# Nanobody replacements against a MarR family regulator

The target is a MarR family transcriptional regulator from Eubacteriales.

Target sequence: MKNIGKMIHVIDVKLKRKIDRLADEYNLTLIQFIAMEHIFIASKKGDVFQRDLEAALDVRRSTISNVLGILENKGYIRRESVVCDARLKKLVLTSAGESTFIEFEQRLAQDEAQDFQVFTDDEMETLLRLLKRLSETIK

Starting nanobody, numbered sequentially along the chain: QVQLVESGGGLVQPGRSLRLSCAASGYTVSTKAMAWYRQAPGKQRELVASILPSGRTSYADSVKGRFTISRDNGKNTVYLQMNSLKPEDTAVYYCNVHGSDYWGQGTQVTVSS

This is the structural model for those sequences.
């Protein structure tokens, strides 16, 4: 039996452990960083609201409310009233939140590059192409 | 057990400077995101300054250009240099492992003529 699925799972577990250790240096969980990422990216296109993260992260409202509350208490995000409707509260990254997210992204990218040094550039290009094909085929 | 001890607060006139210190035990300040928060009476605690493991710093808009966060890894200590103090800076200042549950007693800063 060829065990490609199990190999992917083992690799994923190892990568998640490394990511968790890195996130601990910032006293954040992975879902908290993912929420910050979505706010960072989406805010370039317009105002970001809690319902947008509920949809993007595919999580229950109570879960995202807890995540956002933690981020607000840490000073990584703030809630602002929208000018035309004070009942709407948009989500904004603070400068601390943005700096933390950018540094985390940079360190994660550096760690990934170090892990994949075992491959040549051609091997890495092929691997990415094959993983993308597999990802798009599996329903 | 993590302990954070803030010091260096006091009563000062507007325009003067103070340097706050945060001595840490139970963890190493160089490997964690560290921050200063402040809380005025009747207000919520707010993030003032942070320093990341990389050494990158960030500041609240209200203090940018006046306050400087730094750390001395040899002394396991984080500092907040506060220049050009204003009455609006009056608060209890806390250092923290960036938003963790470990809070010290804080140090009072009062800026008054």
């Amino acid at each position: 039996m060829k065990n490609i699925g199990k190999m992917i799972h083992v690799i994923d577990v190892k990568l998640k452990r490394k990511i968790d250790r890195l996130a601990d240096e910032y006293n954040l969980t992975l879902i908290q960083f993912i929420a910050m990422e979505h706010i960072f990216i989406a805010s370039k296109k317009g105002d970001v609201f809690q319902r947008d993260l509920e949809a993007a992260l595919d999580v229950r409202r109570s879960t995202i409310s807890n995540v956002l509350g933690i981020l607000e208490n840490k000073g990584y995000i703030r809630r602002e009233s929208v000018v035309c409707d004070a009942r709407l509260k948009k989500l904004v990254l603070t400068s601390a939140g943005e700096s933390t997210f950018i540094e985390f992204e940079q360190r994660l990218a550096q760690d990934e590059a170090q892990d994949f040094q075992v491959f040549t550039d051609d091997e890495m290009e092929t691997l990415l192409r094959l993983l993308k094909r597999l990802s798009e085929t599996i329903k | 057990q993590v302990q954070l001890v803030e010091s260096g607060g006091g009563l000062v006139q507007p325009g003067r400077s103070l340097r706050l210190s945060c001595a840490a035990s139970g963890y190493t300040v160089s490997t964690k995101a560290m921050a200063w928060y402040r809380q005025a009476p009747g207000k919520q605690r707010e993030l003032v300054a942070s320093i990341l493991p990389s050494g990158r710093t960030s500041y609240a808009d209200s203090v940018k250009g006046r306050f400087t966060i730094s750390r001395d890894n040899g002394k396991n200590t984080v500092y907040l240099q506060m220049n050009s103090l204003k009455p609006e800076d009056t608060a209890v200042y806390y250092c923290n492992v960036h938003g963790s549950d470990y809070w010290g007693q804080g140090t009072q800063v009062t800026v008054s003529s």

Every structure and outcome here reflects a computer prediction of the interface, and none was measured in a lab.

## 1. S54K/S58W/Y59K

S54K/S58W/Y59K is expected to hurt badly compared with the starting design, our initial template. In CDR2, S54 hydrogen bonds to target E103 through both side chain and backbone, S58 rests against target S95, and Y59 has no lasting contact. The variant cannot be placed reliably on the target. Lysine and tryptophan may be too large for the serine sites, though their effects cannot be separated.

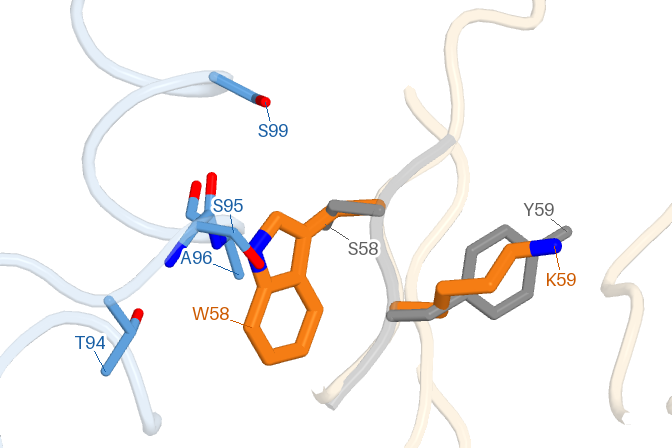
S58W and Y59K overlaid on the template's pose near target T94, S95, A96 and S99, with old side chains gray, new ones orange and target residues blue. Here and below, any dashes link polar atoms that lie close in one sampled model; the text goes by what most predictions agree on, which may be fewer bonds.

## 2. L52R/S54G/G99S

With L52R/S54G/G99S, the change is expected to hurt severely. Binder L52 normally lies against target Y26, S99 and E103, while binder G99 in CDR3 only grazes target N27 and K74. No dependable binding mode emerges. Plausibly, arginine is a poor substitute for leucine beside an aromatic ring, and glycine lacks the hydroxyl that S54 offers the target's glutamate.

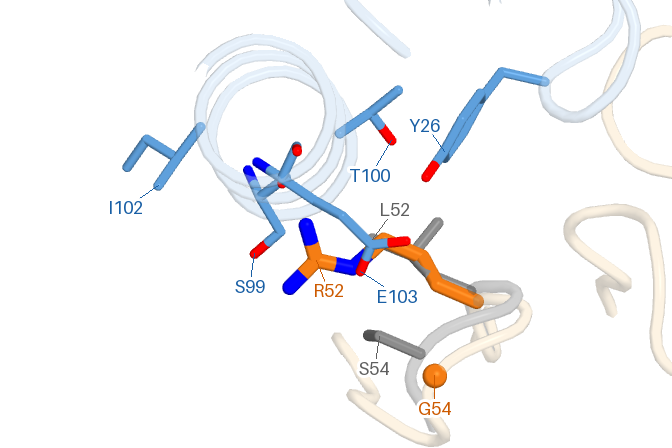
L52R and S54G overlaid on the template's pose near target Y26, S99, T100 and E103.

## 3. K32A/S58R

The pair K32A/S58R is expected to hurt a great deal. K32, in CDR1, forms a salt bridge with target D24, hydrogen bonds to its backbone and leans on target E25. Alanine has neither the charge nor the reach for this acidic patch. That could explain why the variant's position is uncertain, but so could a bulky arginine next to target S95.

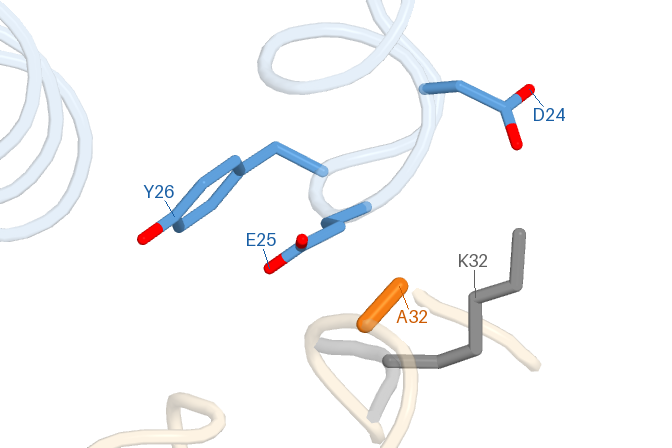
K32A overlaid on the template's pose beside target D24, E25 and Y26.

## 4. K32R/R56N/S100G

K32R/R56N/S100G is expected to help, and it becomes the template. R32 keeps lysine's salt bridge and hydrogen bond to target D24, trading the packing on E25 for a hydrogen bond to target N27. Arginine's broad, charged tip is well suited to engaging several partners.

Binder position 56 in CDR2 remains marginal, and binder G100 in CDR3 loses serine's faint contact with target N27. Elsewhere, binder H98 gains a hydrogen bond to the backbone of target K74. Arginine is a tempting explanation, but the gain belongs to the whole set.

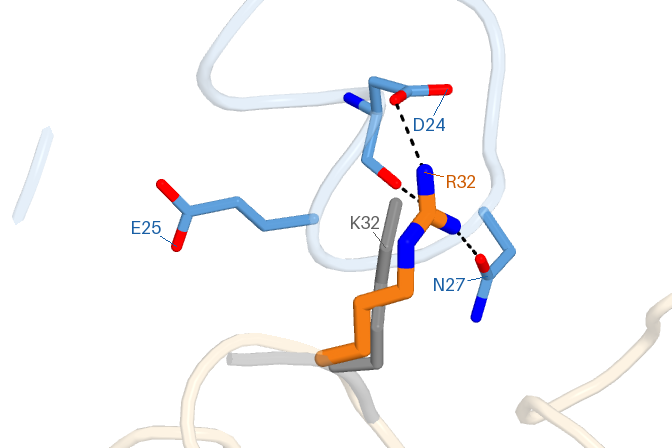
K32R beside target D24, E25 and N27.

## 5. S50G/S54D

Introducing S50G/S54D is expected to hurt heavily. Binder S50 in CDR2 only brushes target A96, so glycine has little direct contact to lose. Aspartate at 54, however, would put a negative charge where serine hydrogen bonds to the negatively charged target E103. Repulsion is a reasonable guess for why no convincing complex is predicted.

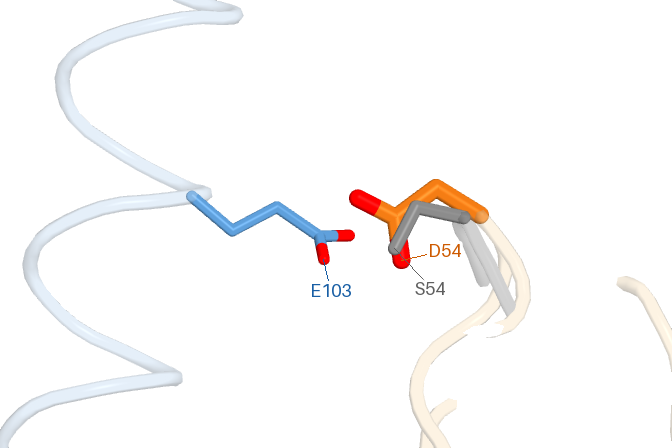
S54D overlaid on the template's pose next to target E103.

## 6. A33L/L52D

For A33L/L52D, the replacements are expected to hurt badly. A33 in CDR1 sits close to the target, pairing backbone to backbone with E25, bonding through its backbone to N27 and touching Y26. Leucine may crowd that approach. Aspartate at 52 would also bring an acid to the nonpolar contact with target Y26, near E103. The predicted placement is unreliable, so neither idea can be checked.

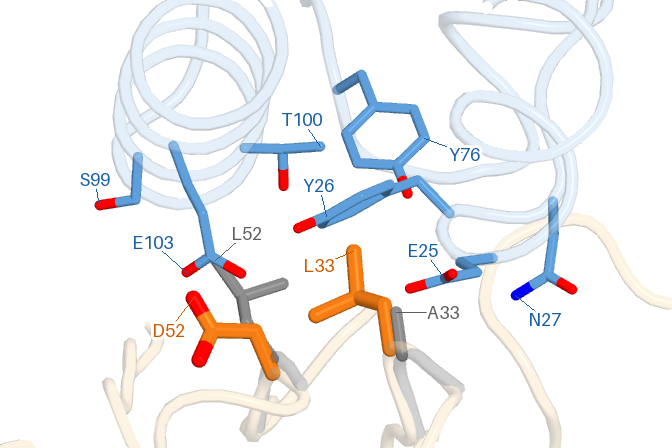
L52D and A33L overlaid on the template's pose near target E25, Y26, N27 and E103.

## 7. Y59Q/V97N

Y59Q/V97N is expected to help and is carried forward into the template. In CDR3, V97 simply rests against target N27. N97 keeps that contact and adds side-chain and backbone hydrogen bonds, as suits an amide facing another amide. Q59 makes only a glancing contact with target S95.

Binder H98 also rearranges, giving up the target K74 backbone for that of Y26 and bonding through its own backbone to target Y76. Framework Y37 gains packing on target K74, while binder S58 loses a hydrogen bond to target S99. The benefit may therefore be spread around the interface.

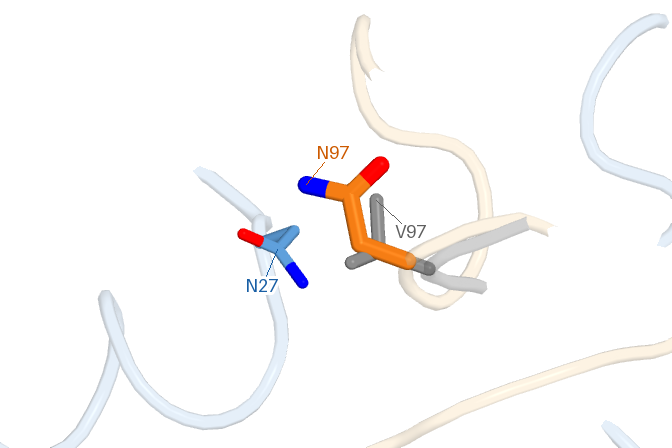
V97N next to target N27.

## 8. L52G/S58G

Making L52G/S58G is expected to hurt substantially, and the template stays. Glycine strips away the side chains that meet target Y26, S99 and E103 from position 52 and target S95 from position 58. It can also loosen CDR2. Either effect could be why the nanobody finds no well-defined place on the target.

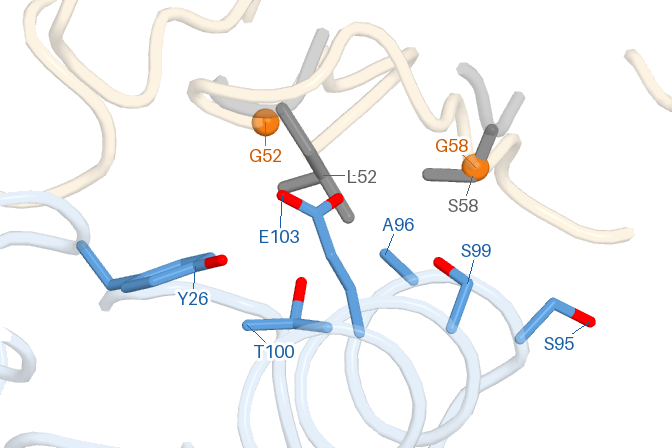
L52G and S58G with target Y26, S95, S99 and E103.

## 9. R32G/N56D/G100L

The combination R32G/N56D/G100L is expected to hurt severely. It removes the salt bridge to target D24, puts an acid near target E103 and adds bulk where binder G100 just skims target N27. The modelled complex is too uncertain to read. As with K32A, losing the positive charge is a likely contributor, though again it is not tested alone.

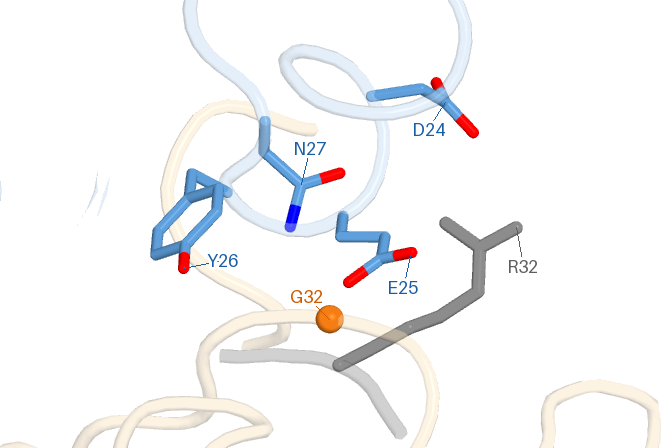
R32G overlaid on the template's pose near target D24, E25, Y26 and N27.

## 10. N97V/H98L

N97V/H98L is expected to hurt a lot, with no trustworthy pose predicted. In the template, N97 hydrogen bonds to target N27, and H98 bonds to target Y76 and the Y26 backbone while packing against Y76 and T100. Neither new side chain can form hydrogen bonds. Since earlier templates are placed well with V97, leucine at 98 is the stronger suspect.

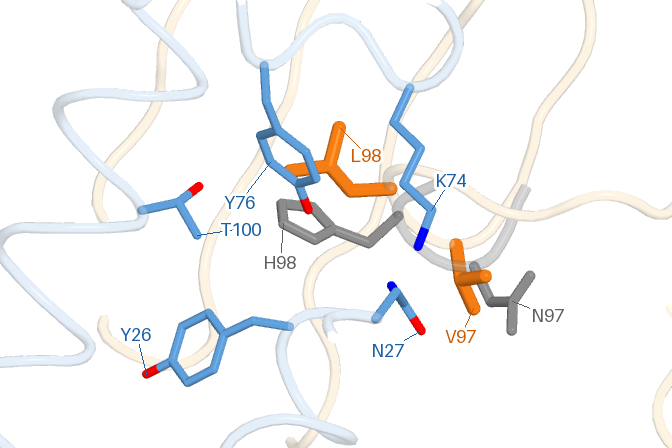
H98L and N97V with target Y26, N27, K74, Y76 and T100.

## 11. T31I/L52F/H98Q

Together, T31I/L52F/H98Q are expected to hurt greatly, although the contacts look reasonable. I31 in CDR1 grazes target E25 as threonine does. F52 keeps leucine's partners and adds target T100. Q98 hydrogen bonds to target Y76 and T100 but misses the Y26 backbone.

Binder S54 loses its backbone bond to target E103, and framework L47 moves from target G75 to A96. The larger ring may disturb the fit, but these changes do not clearly explain so big a drop.

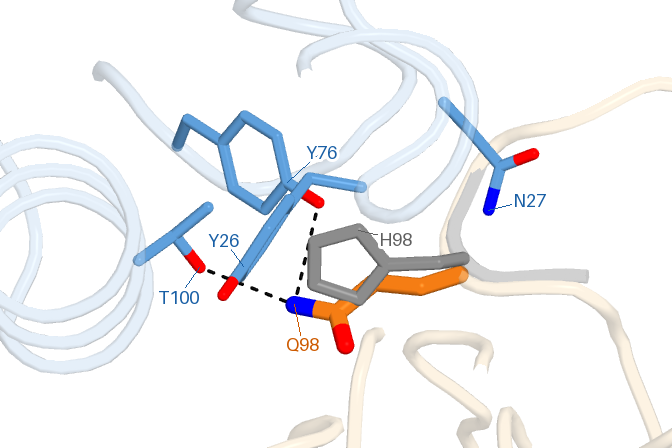
H98Q among target Y26, N27, Y76 and T100.

## 12. R32K/S54R/G99A

R32K/S54R/G99A is expected to hurt sharply. K32 keeps the salt bridge to target D24 but not the backbone contact. R54 lies against target E103 and R107, retaining only its backbone hydrogen bond and forming no salt bridge. Binder A99 makes no stable contact.

The nanobody shifts, costing L52 its contact with target Y26, N97 its side-chain bond to target N27, and H98 its bond to the Y26 backbone. Lysine works in the starting design, so I suspect the added bulk at 54 or 99.

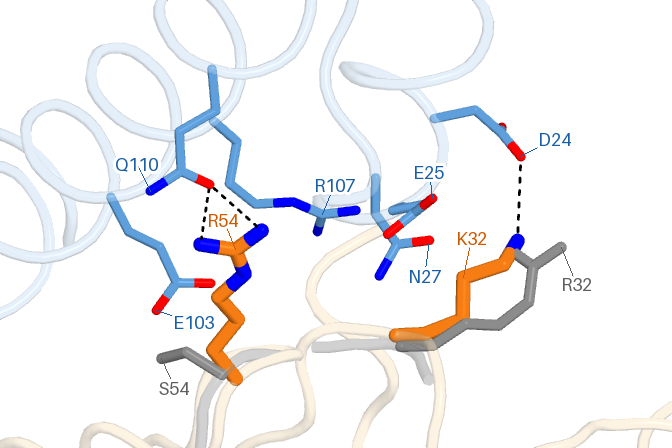
S54R and R32K with target D24, E25, E103 and R107.

## 13. G99R/G100K

In CDR3, G99R/G100K is expected to hurt, though more moderately. Binder R99 settles against target N27, while K100 finds no steady partner. Binder A33 and H98 gain backbone hydrogen bonds to target N27 and K74, respectively. However, N97 loses its side-chain bond to target N27, and H98 loses its bond to the target Y26 backbone and its own backbone bond to Y76. The glycines may allow a loop shape that these long side chains disturb.

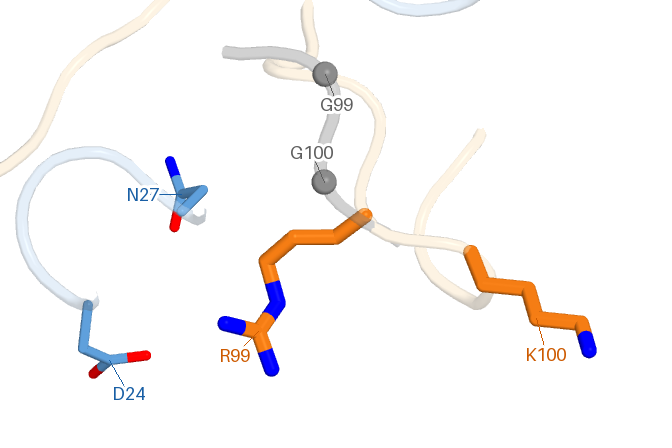
G99R and G100K near target D24 and N27, with the old binder overlaid on the new pose.

## 14. R32T/L52Q

The double replacement R32T/L52Q is expected to hurt badly. T32 touches target E25 but gives up the interactions with D24. Q52 hydrogen bonds to target S99 and T100, yet leaves Y26, which also loses its contacts with binder A33 and H98. The new hydrogen bonds apparently cannot make up for the lost salt bridge and the packing around that tyrosine.

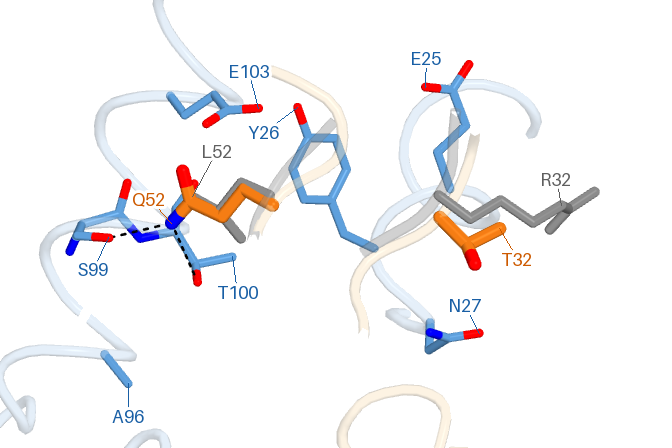
L52Q and R32T with target E25, Y26, S99, T100 and E103.

## 15. S54N/S58G

S54N/S58G is expected to hurt considerably. N54 keeps the backbone hydrogen bond to target E103 and lies against E103 and R107, but its side chain does not reproduce serine's bond. G58 no longer holds contact with target S95. This suggests that polarity alone is insufficient at 54, although the loss at 58 could matter as much.

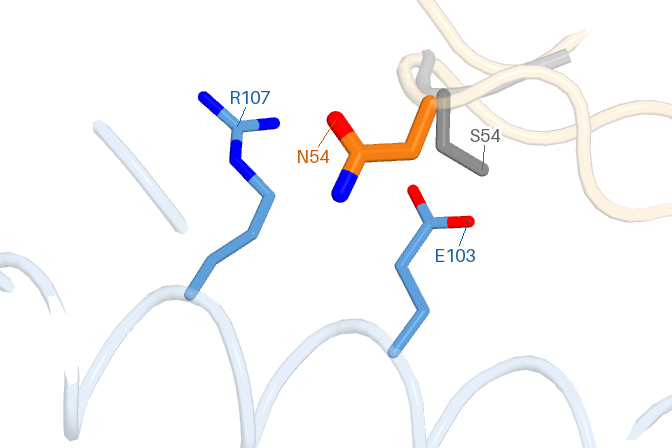
S54N beside target E103 and R107.

## 16. S50T/H98N

S50T/H98N is expected to help, making it the new template. T50, like serine, only brushes target A96. N98 preserves histidine's hydrogen bonds to target Y76 and the Y26 backbone, while its own backbone switches from target Y76 to K74. A compact amide may fit these partners better than the longer glutamine does.

The packing against target Y76 and T100 disappears, as do the hydrogen bonds from binder N97 to target N27, so the contacts only partly explain the gain.

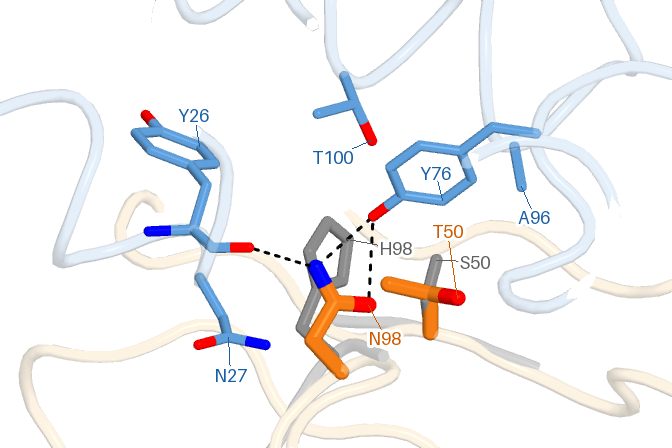
H98N and S50T with target Y26, N27, Y76, A96 and T100.

## The resulting design

The best design overall is variant 16, carrying K32R/S50T/R56N/Y59Q/V97N/H98N/S100G. It is predicted to be far better than the start, with a confidently modelled interface.

Final sequence: QVQLVESGGGLVQPGRSLRLSCAASGYTVSTRAMAWYRQAPGKQRELVATILPSGNTSQADSVKGRFTISRDNGKNTVYLQMNSLKPEDTAVYYCNNNGGDYWGQGTQVTVSS

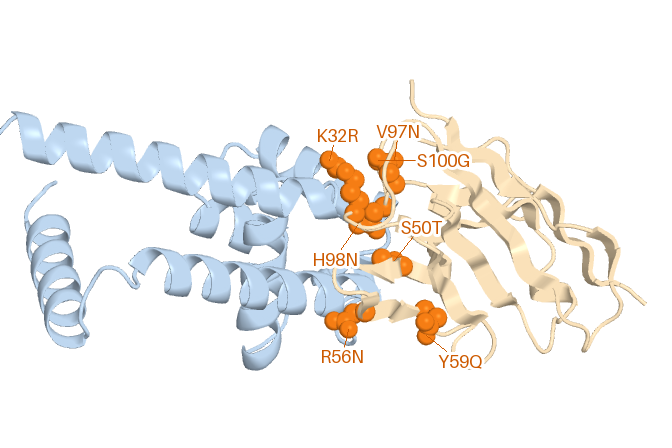
The whole final complex, with the target pale blue, the binder pale orange and side chains that differ from the start as orange spheres.

## What this target wants

Because the replacements come in groups, preferences at single positions are inferences. In CDR1, the predictions favor a long, positive side chain at 32 for target D24, with arginine in the best design. They also favor a small A33, whose backbone pairs with target E25.

In CDR2, they favor leucine at 52 against target Y26, S99, T100 and E103, supported by P53 on E25 and Y26. Serine is preferred at 54 for hydrogen bonding to target E103, which binder N56 also reaches in the final model. Every variant that replaces L52, S54 or S58 fares much worse.

In CDR3, the predictions favor a compact hydrogen-bonding residue at 98, such as asparagine, to link target Y76 and the Y26 backbone. Binder G99 bonds through its backbone to target K74, while framework Y37 and L47 hold target K74 and G75. N97 is retained, but its hydrogen bonds appear dispensable.

The predictions argue against losing the charge at 32, placing acids near target E103, putting leucine or glutamine at 98, and adding bulk at binder positions 33, 54, 99 or 100.